User: The target is a dehydrogenase from Micrococcus.

Target sequence: MRGPFSRLRQRRTDERELGTGLWRRGHDRFARALDRYWQVLLDERTPGSLSDAEHNGLVHAGNELTDRLAVVRDLAVRLHAAHPGDDDQHIPPTTAAVHRELSRAAHELAATAQAVAMARRSHGGTAAVGRHAERTLRHVDRAVELAAGL

Starting binder sequence: RYRYHRVIAVPADDLPDFLHHHHHHDHDHDYYRDDDGNLYEMIPRGPRMIDGRRVYFFQLIRL

This is the structural model for those sequences.
């Protein structure tokens, strides 16, 4: 189709708003980890060992993580506009802590997705998923707090 | 490539009102429209039994 839903238009919007450097890469890393979380959780081609209650809990956790992608995007757009960082040599010291927290959030979200894959293969439950998801949310919230002090 | 998406859980008792209010069928595709007018592809992912109640899950992918 047309207009605002084309992949080409979304890619140009992302480039315009996020650039092609540090903030774009930080946003995209978080977004890809979130996409992996959903791919693993919703994969109906392979039977998993999650109970319906466990699956429902992970759906809710996933929705919270999706809400945080919007936060990550908004922050990355603002910081790209105010503190461009097209390479590591140009990161202002005052924004480095924000970027570090976003990087930690993306790392924890990747770990969250991996924990879902492991939980689906075993009867070990979903405790690790919850812990990694909580750490992801906490790192995003800390990045917002740090960005407010800039 | 990633896409923003969310999964919603709709109890069976609420399903007729939910579909009436939000669901659109156009050609061979099912769509969800939220209260702000945003359009999503709607993919059924259920049902499941939660606490003895039937709950239908839908994956929503932003268009």
């Amino acid at each position: 189709m047309r207009g605002p839903f084309s992949r080409l238009r979304q890619r140009r919007t992302d480039e315009r708003e996020l650039g092609t450097g540090l903030w774009r890469r930080g946003h995209d890393r978080f977004a890809r980890a979130l996409d992996r979380y959903w791919q693993v959780l919703l994969d109906e081609r392979t039977p998993g060992s999650l109970s319906d209650a466990e699956h429902n809990g992970l759906v809710h956790a996933g929705n919270e993580l999706t809400d945080r992608l919007a936060v990550v995007r908004d922050l990355a757009v603002r910081l790209h506009a105010a503190h461009p960082g097209d390479d590591d040599q140009h990161i202002p010291p005052t924004t480095a802590a924000v970027h570090r927290e976003l990087s930690r959030a993306a790392h924890e979200l990747a770990a969250t997705a991996q924990a879902v894959a492991m939980a689906r293969r075993s009867h070990g439950g979903t405790a690790a998923v919850g812990r990694h998801a909580e750490r992801t949310l906490r790192h995003v919230d800390r990045a917002v707090e740090l960005a407010a002090g800039l | 490539r990633y896409r923003y998406h969310r999964v919603i859980a709709v109890p069976a008792d609420d399903l007729p009102d939910f579909l009436h209010h939000h669901h659109h069928h156009d050609h061979d595709h099912d769509y969800y429209r939220d209260d702000d007018g945003n359009l999503y592809e709607m993919i059924p992912r259920g049902p499941r039994m939660i606490d003895g109640r039937r709950v239908y899950f839908f994956q929503l992918i932003r268009l």

Expert: All structures and binding changes here are a computational model's predictions, not observations.

User: What happens with arginine 1 to isoleucine plus arginine 6 to asparagine in the binder?

Expert: Arg1, in a loop, only grazes the target's Arg11 and Asp35. Arg6, on the first strand, rests against target Asn63 and forms a salt bridge with Asp67. Predicted affinity falls sharply, so the starting binder remains the working design. The variant has no reliable pose. Losing the salt bridge is a plausible cause, but the two mutations cannot be separated.

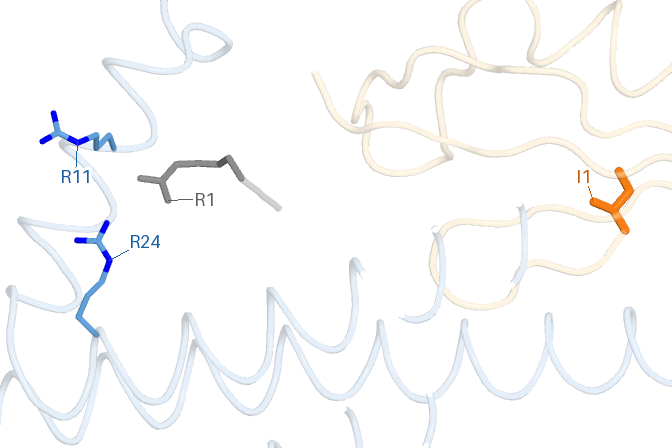
Arginine 1 to isoleucine, overlaid on the earlier pose near target Arg11 and Arg24, with the old side chain gray, the new one orange and target residues blue. Each close-up shows one of several predicted models, with close polar atoms joined by dashes; only those that persist from model to model count as bonds in the text.

User: What about alanine 9 to proline?

Expert: Ala9, on the first strand, lightly touches the target's Asn56. The mutation is computed to be favorable, and this becomes the working design. Pro9 brushes target Asn56 and His60, which hardly explains the gain. Its ring may help by restricting the backbone to a shape suited to binding.

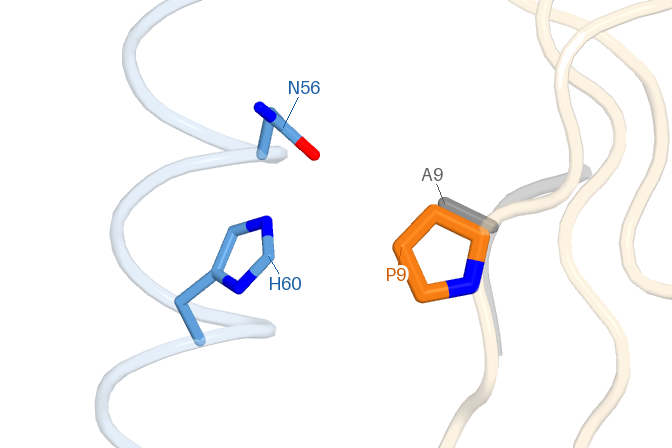
Alanine 9 to proline, with target Asn56 and His60.

User: And arginine 3 to glutamate?

Expert: This loop residue makes a backbone hydrogen bond to the target's Asp35. The mutation is predicted to weaken binding and is dropped. Glu3 lies against target Gln10 and hydrogen bonds to it, but also comes close to Asp14. The pose shifts, and binder Tyr2 loses its packing on target His27, Ala31 and Asp35. An acid probably sits poorly among these aspartates.

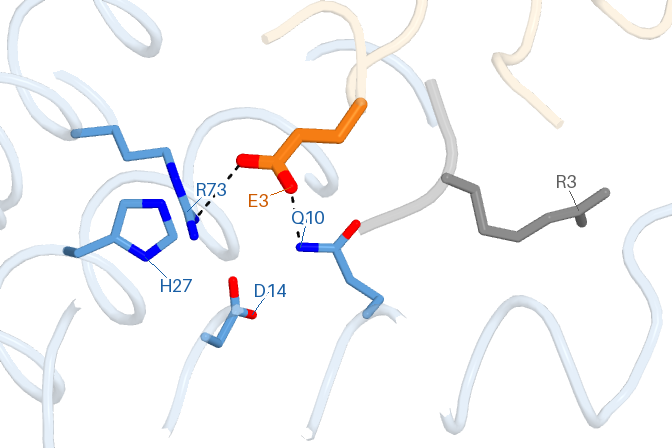
Arginine 3 to glutamate, with target Gln10, Asp14, His27 and Arg73.

User: How does arginine 48 to aspartate fare with arginine 62 to glutamate?

Expert: Arg48, on the fourth strand, lies against the target's Asp52 and His55, with a salt bridge to the first and a hydrogen bond to the second. Arg62, on the fifth strand, has no stable contact. Predicted affinity falls steeply, and neither mutation is kept. No dependable pose emerges. Asp48 would put a negative charge beside target Asp52, a likely problem, though Glu62 may contribute.

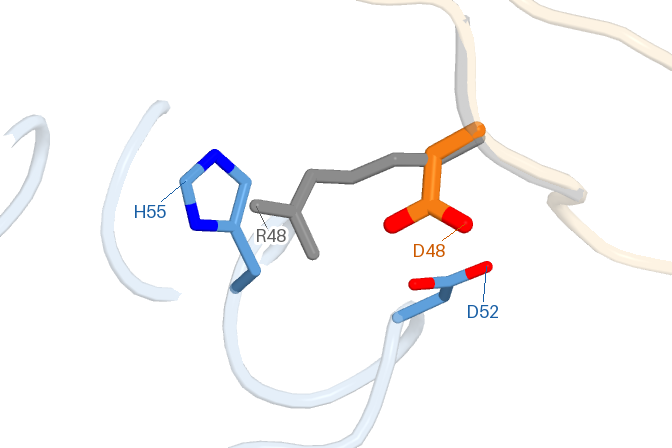
Arginine 48 to aspartate, overlaid on the earlier pose near target Asp52 and His55.

User: What does aspartate 17 to arginine do?

Expert: Asp17 sits in the binder's helix, with no lasting target contact. The mutation is computed to be unfavorable and is set aside. Arg17 makes no contact either. Binder Tyr2 and Arg3 lose their contacts with target Asp35, while binder Phe57 gains one with target His55. Any effect seems indirect, and the contacts don't show how it arises.

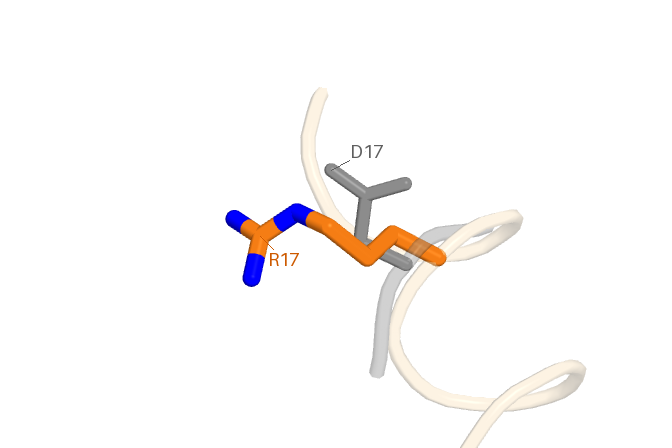
Arginine replacing aspartate 17, with no target residue close enough to draw.

User: Suppose we combine arginine 1 to histidine with arginine 48 to alanine?

Expert: Arg1 skims the target's Arg7, Arg32 and Asp35, while Arg48 holds target Asp52 and His55. The pair is predicted to weaken binding greatly, so the working design stands. His1 has no steady partner, and Ala48 only grazes target His55 and Asn56. The pose shifts, costing binder Tyr2, Arg3 and Ile50 contacts too. The missing salt bridge is a reasonable suspect, though not isolated here.

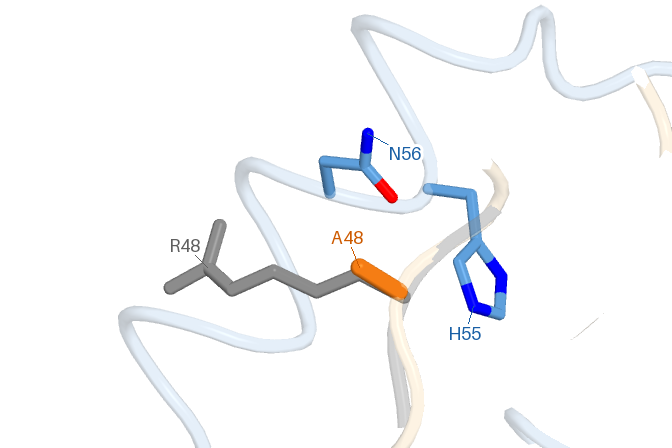
Arginine 48 to alanine, with target His55 and Asn56.

User: And arginine 48 to methionine alone?

Expert: Arg48 offers both packing and polar bonds to the target's Asp52 and His55. Predicted affinity falls a long way, and the mutation is discarded. Met48 still packs against both residues, but forms neither the salt bridge nor the hydrogen bond. Length alone appears insufficient without arginine's charged tip, which also fits the aspartate and alanine variants.

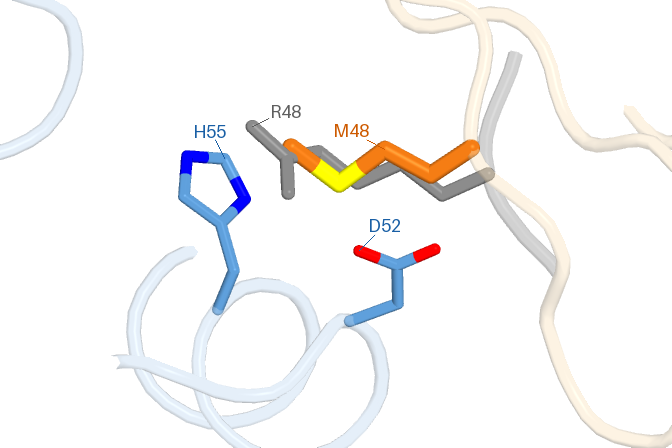
Arginine 48 to methionine, with target Asp52 and His55.

User: What about histidine 5 to glutamine with glutamate 41 to arginine?

Expert: His5, on the first strand, rests on the target's Thr66 and makes a backbone hydrogen bond to it. Glu41, on the fourth strand, has no stable contact. Predicted affinity rises substantially, and both mutations enter the working design.

Gln5 keeps the backbone bond to target Thr66, adds one to Trp38, packs against that tryptophan and hydrogen bonds to Asp35. Binder Arg3 gains a salt bridge with the same aspartate, although binder Tyr2 loses touch with it and Arg48 gives up its hydrogen bond to target His55. Glutamine's flexible amide seems well suited here. Arg41 makes no steady contact, but its charge could complement this acidic surface, so neither mutation gets sole credit.

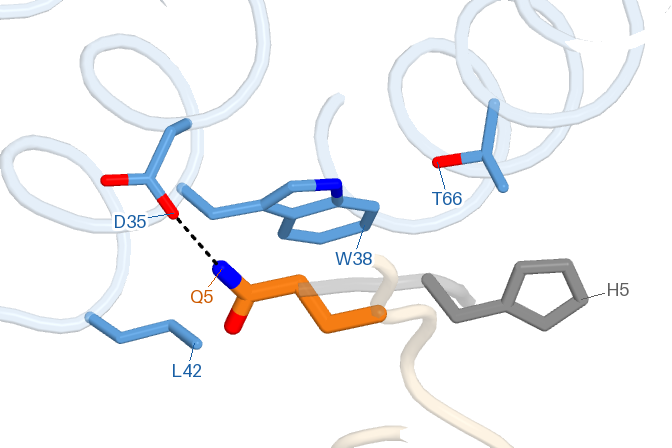
Histidine 5 to glutamine, with target Asp35, Trp38, Leu42 and Thr66.

User: How about arginine 1 to methionine plus leucine 63 to alanine?

Expert: Arg1 now sits near the like charge of the target's Arg32, and Leu63, at the binder's end, brushes target Arg2 and Ser6. The combination is computed to be unfavorable and is not kept. Met1 packs against target Arg7, while Ala63 has no lasting contact. Shortening the leucine might matter, but such light contacts explain little.

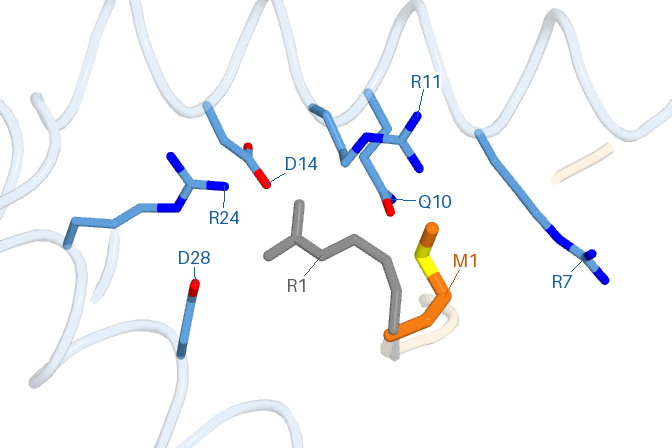
Arginine 1 to methionine, with target Arg7, Gln10, Arg11, Asp14, Arg24 and Asp28.

User: And arginine 1 to methionine with histidine 20 to arginine?

Expert: Arg1 is close to the target's Arg32, and His20, in the binder's helix, has no steady partner. Predicted affinity is essentially unchanged, as is the working design. Met1 settles against target Gln10 and Arg11, and Arg20 stays out of contact. Trading a possible repulsion for this packing seems to bring little.

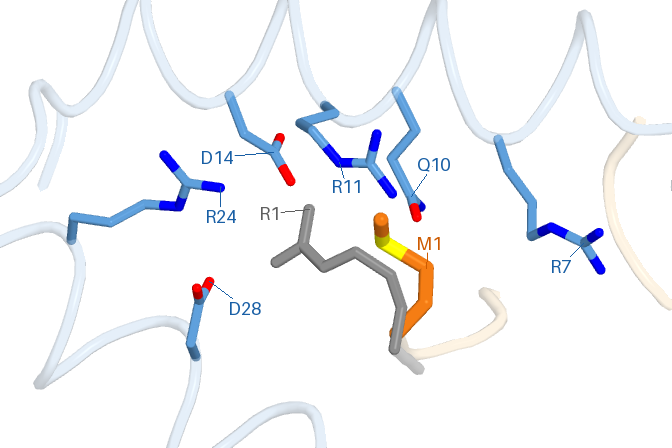
Arginine 1 to methionine, with target Arg7, Gln10, Arg11, Asp14, Arg24 and Asp28.

User: What comes of methionine 49 to valine and phenylalanine 57 to leucine?

Expert: Met49, on the fourth strand, hydrogen bonds through its backbone to the target's Asp52. Phe57, on the fifth, covers target Asn56 and Val59. Predicted affinity falls, and both mutations are dropped. Val49 preserves the backbone bond, but Leu57 only grazes target His55 and Asn56, and binder Arg6 comes off target Thr66. Leucine may be too small to replace the ring over the valine, though Val49 could share responsibility.

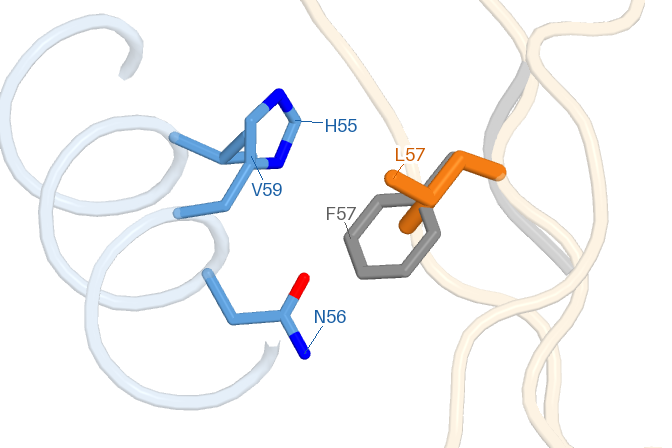
Phenylalanine 57 to leucine, with target His55, Asn56 and Val59.

User: What about arginine 1 to aspartate together with glutamine 59 to leucine?

Expert: Arg1 neighbors the target's Arg32, and Gln59, on the fifth strand, rests against target Leu42. This variant is predicted to weaken binding severely and goes no further. Its pose is too uncertain to read contacts from, so the cause could be the reversed charge, the lost amide or both.

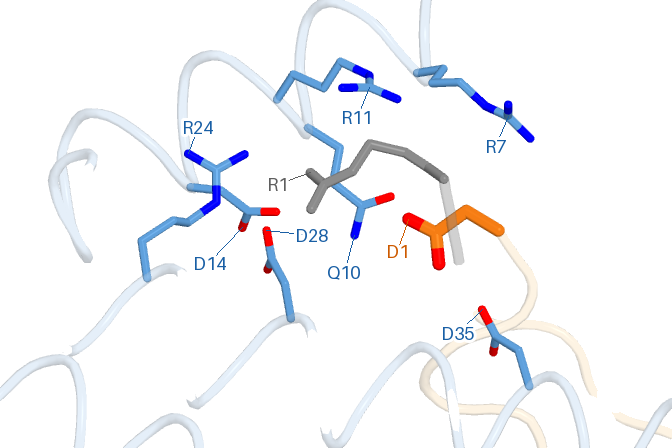
Arginine 1 to aspartate, with target Arg7, Gln10, Arg11, Asp14, Arg24, Asp28 and Asp35.

User: And arginine 1 to methionine by itself?

Expert: Again the residue replaced is the one near target Arg32. The mutation is computed to be about neutral and is not adopted. Met1 lightly touches target Arg11, Arg32 and Asp35, and binder Arg45 picks up packing on target Leu42. Position 1 apparently needs no positive charge, which points to Ala63 as the likelier cost in that earlier pairing.

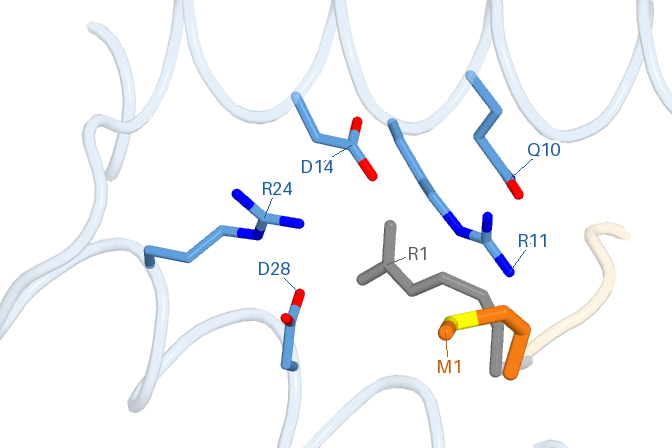
Arginine 1 to methionine, with target Gln10, Arg11, Asp14, Arg24 and Asp28.

User: How does tyrosine 2 to phenylalanine do alongside arginine 6 to isoleucine?

Expert: Tyr2, in the opening loop, packs on the target's Gln10, His27 and Ala31 and hydrogen bonds to Asp14. Arg6 lies on target Thr66 and pairs with Asp67. The variant is computed to be strongly unfavorable, so both residues stay. Phe2, lacking the hydroxyl, loses the hydrogen bond and lies on target Asp28, Ala31 and Arg32. Ile6 keeps the packing but cannot form a salt bridge, and binder Arg3 loses both bonds to target Asp35. Any of these polar losses could contribute.

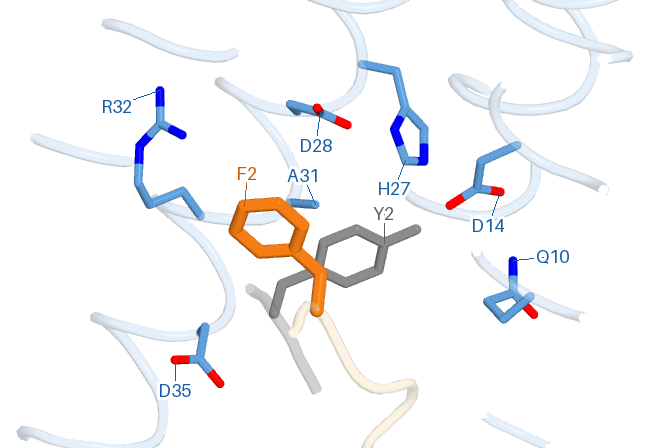
Tyrosine 2 to phenylalanine, with target Gln10, Asp14, His27, Asp28, Ala31, Arg32 and Asp35.

User: What about phenylalanine 57 to tyrosine with leucine 63 to isoleucine?

Expert: Phe57 lies over the target's Asn56 and Val59, while Leu63 skims target Arg2 and Ser6. Predicted affinity holds about level, and the working design is retained. Tyr57 stays on target Val59 and hydrogen bonds to Asn56, and Ile63 packs against target Met1. Both preserve the character of the old side chain, which may be why they are tolerated.

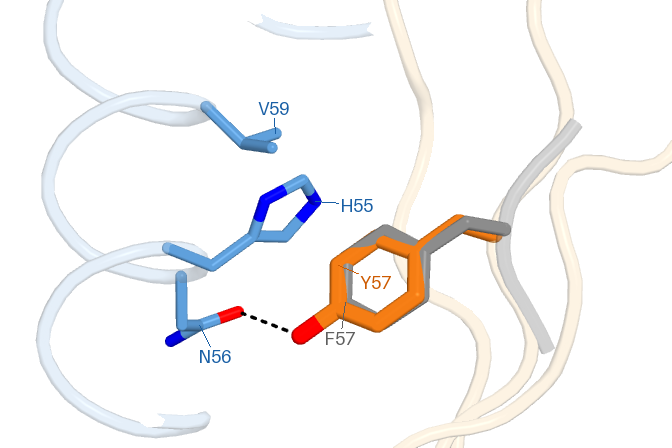
Phenylalanine 57 to tyrosine, with target His55, Asn56 and Val59.

User: And arginine 6 to serine plus glutamine 59 to methionine?

Expert: Arg6 engages the target's Thr66 and Asp67, and Gln59 touches target Leu42. Predicted affinity falls heavily, and neither is carried forward. The binder takes a different pose, in which neither new residue has a stable contact. Serine is short and uncharged, so a lost anchor is plausible, but Met59 may also matter.

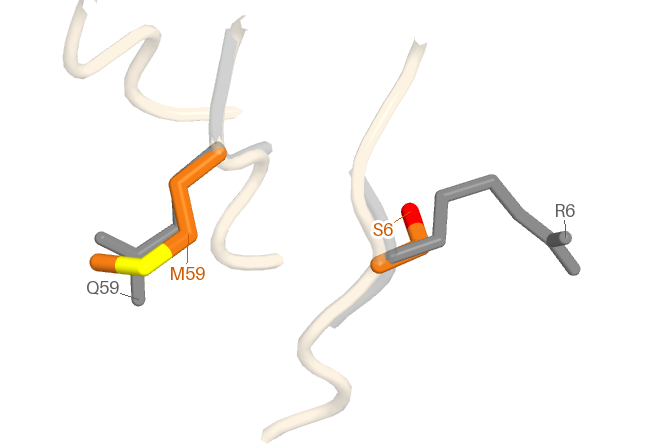
Arginine 6 to serine and glutamine 59 to methionine, with no target residue close enough to draw.

User: What does arginine 6 to leucine do alone?

Expert: It replaces the residue that lies on target Thr66 and bridges to Asp67. The mutation is predicted to weaken binding markedly and is rejected. The binder docks differently, with Leu6 out of contact. This isolates position 6 and suggests that the salt bridge helps set the binder's placement.

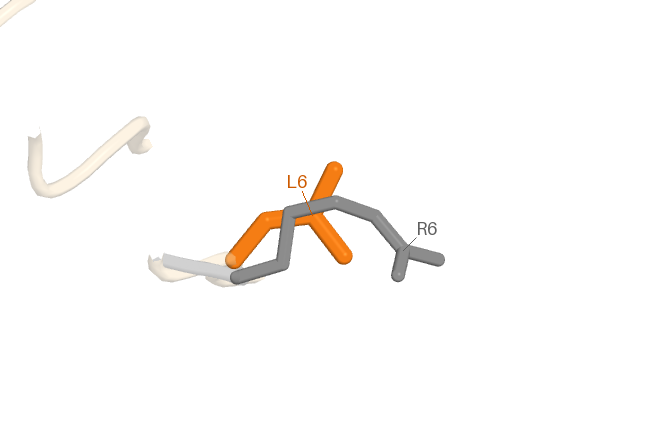
Arginine 6 to leucine, with no target residue close enough to draw.

User: How about histidine 20 to arginine alone?

Expert: His20 has no steady hold on the target from its place in the helix. Predicted affinity barely moves, so histidine stays. Arg20 also lacks a partner, although binder Tyr2 regains packing on target Asp35. Added positive charge here seems to offer nothing.

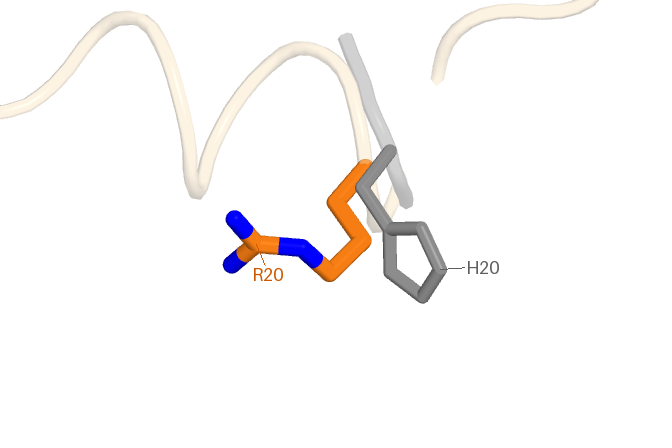
Histidine 20 to arginine, with no target residue close enough to draw.

User: And arginine 6 to histidine?

Expert: Arg6 supplies the packing on target Thr66 and the salt bridge to Asp67. The mutation is computed to be highly unfavorable and is not kept. The pose changes, leaving His6 without a stable contact. Histidine is shorter and mostly uncharged at neutral pH, so it probably cannot pair with the aspartate as arginine does, a shortcoming shared by every replacement tried here.

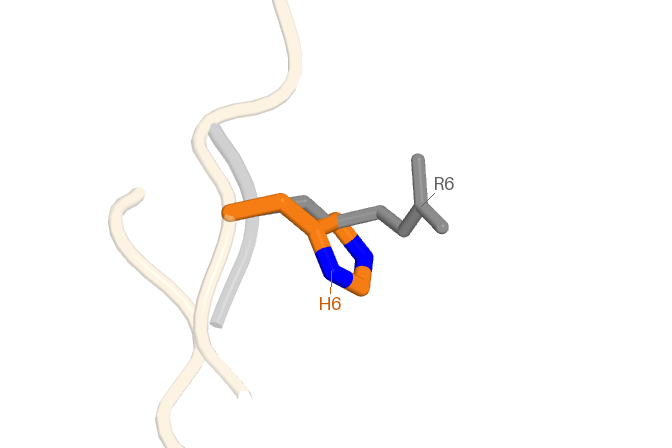
Arginine 6 to histidine, with no target residue close enough to draw.

User: Which design is best overall?

Expert: It is the one carrying histidine 5 to glutamine, alanine 9 to proline and glutamate 41 to arginine. Its predicted affinity is far above the starting binder's, and its interface is modelled with confidence.

Final binder sequence: RYRYQRVIPVPADDLPDFLHHHHHHDHDHDYYRDDDGNLYRMIPRGPRMIDGRRVYFFQLIRL

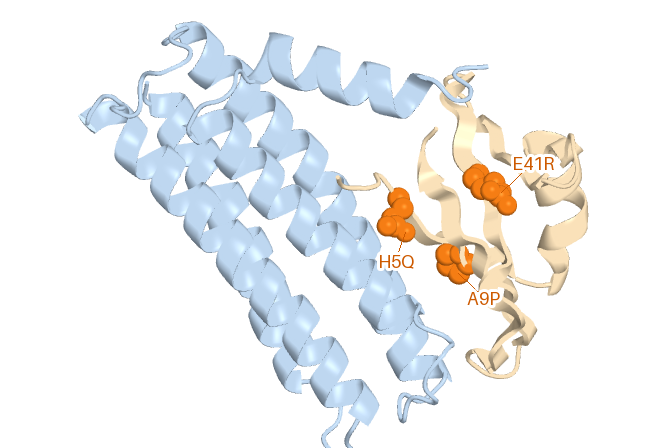
The whole final complex, with the target pale blue, the binder pale orange and side chains that differ from the start as orange spheres.

User: What does this target want from a binder?

Expert: The predictions favor arginines that meet the aspartates on its helices. The clearest are binder Arg6 with target Asp67 and binder Arg48 with target Asp52. Binder Arg3 also pairs with target Asp35, and binder Arg45 with target Glu44, though position 45 is untested.

Along the binder's first strand, they favor proline at 9 and glutamine at 5, the latter tested only together with Arg41. Binder Val7, never varied, packs on target Trp38, Leu42 and Val59. An aromatic ring at binder position 57 appears to suit target Val59. Binder Tyr2, which bonds to target Asp14, and binder Gln59, against target Leu42, are prudent to keep, although neither is changed alone.

The predictions argue against uncharged replacements at binder positions 6 and 48, an acid at 3, arginine at 17 and probably alanine at 63. Methionine at 1 and arginine at 20 are tolerated, but bring no predicted gain.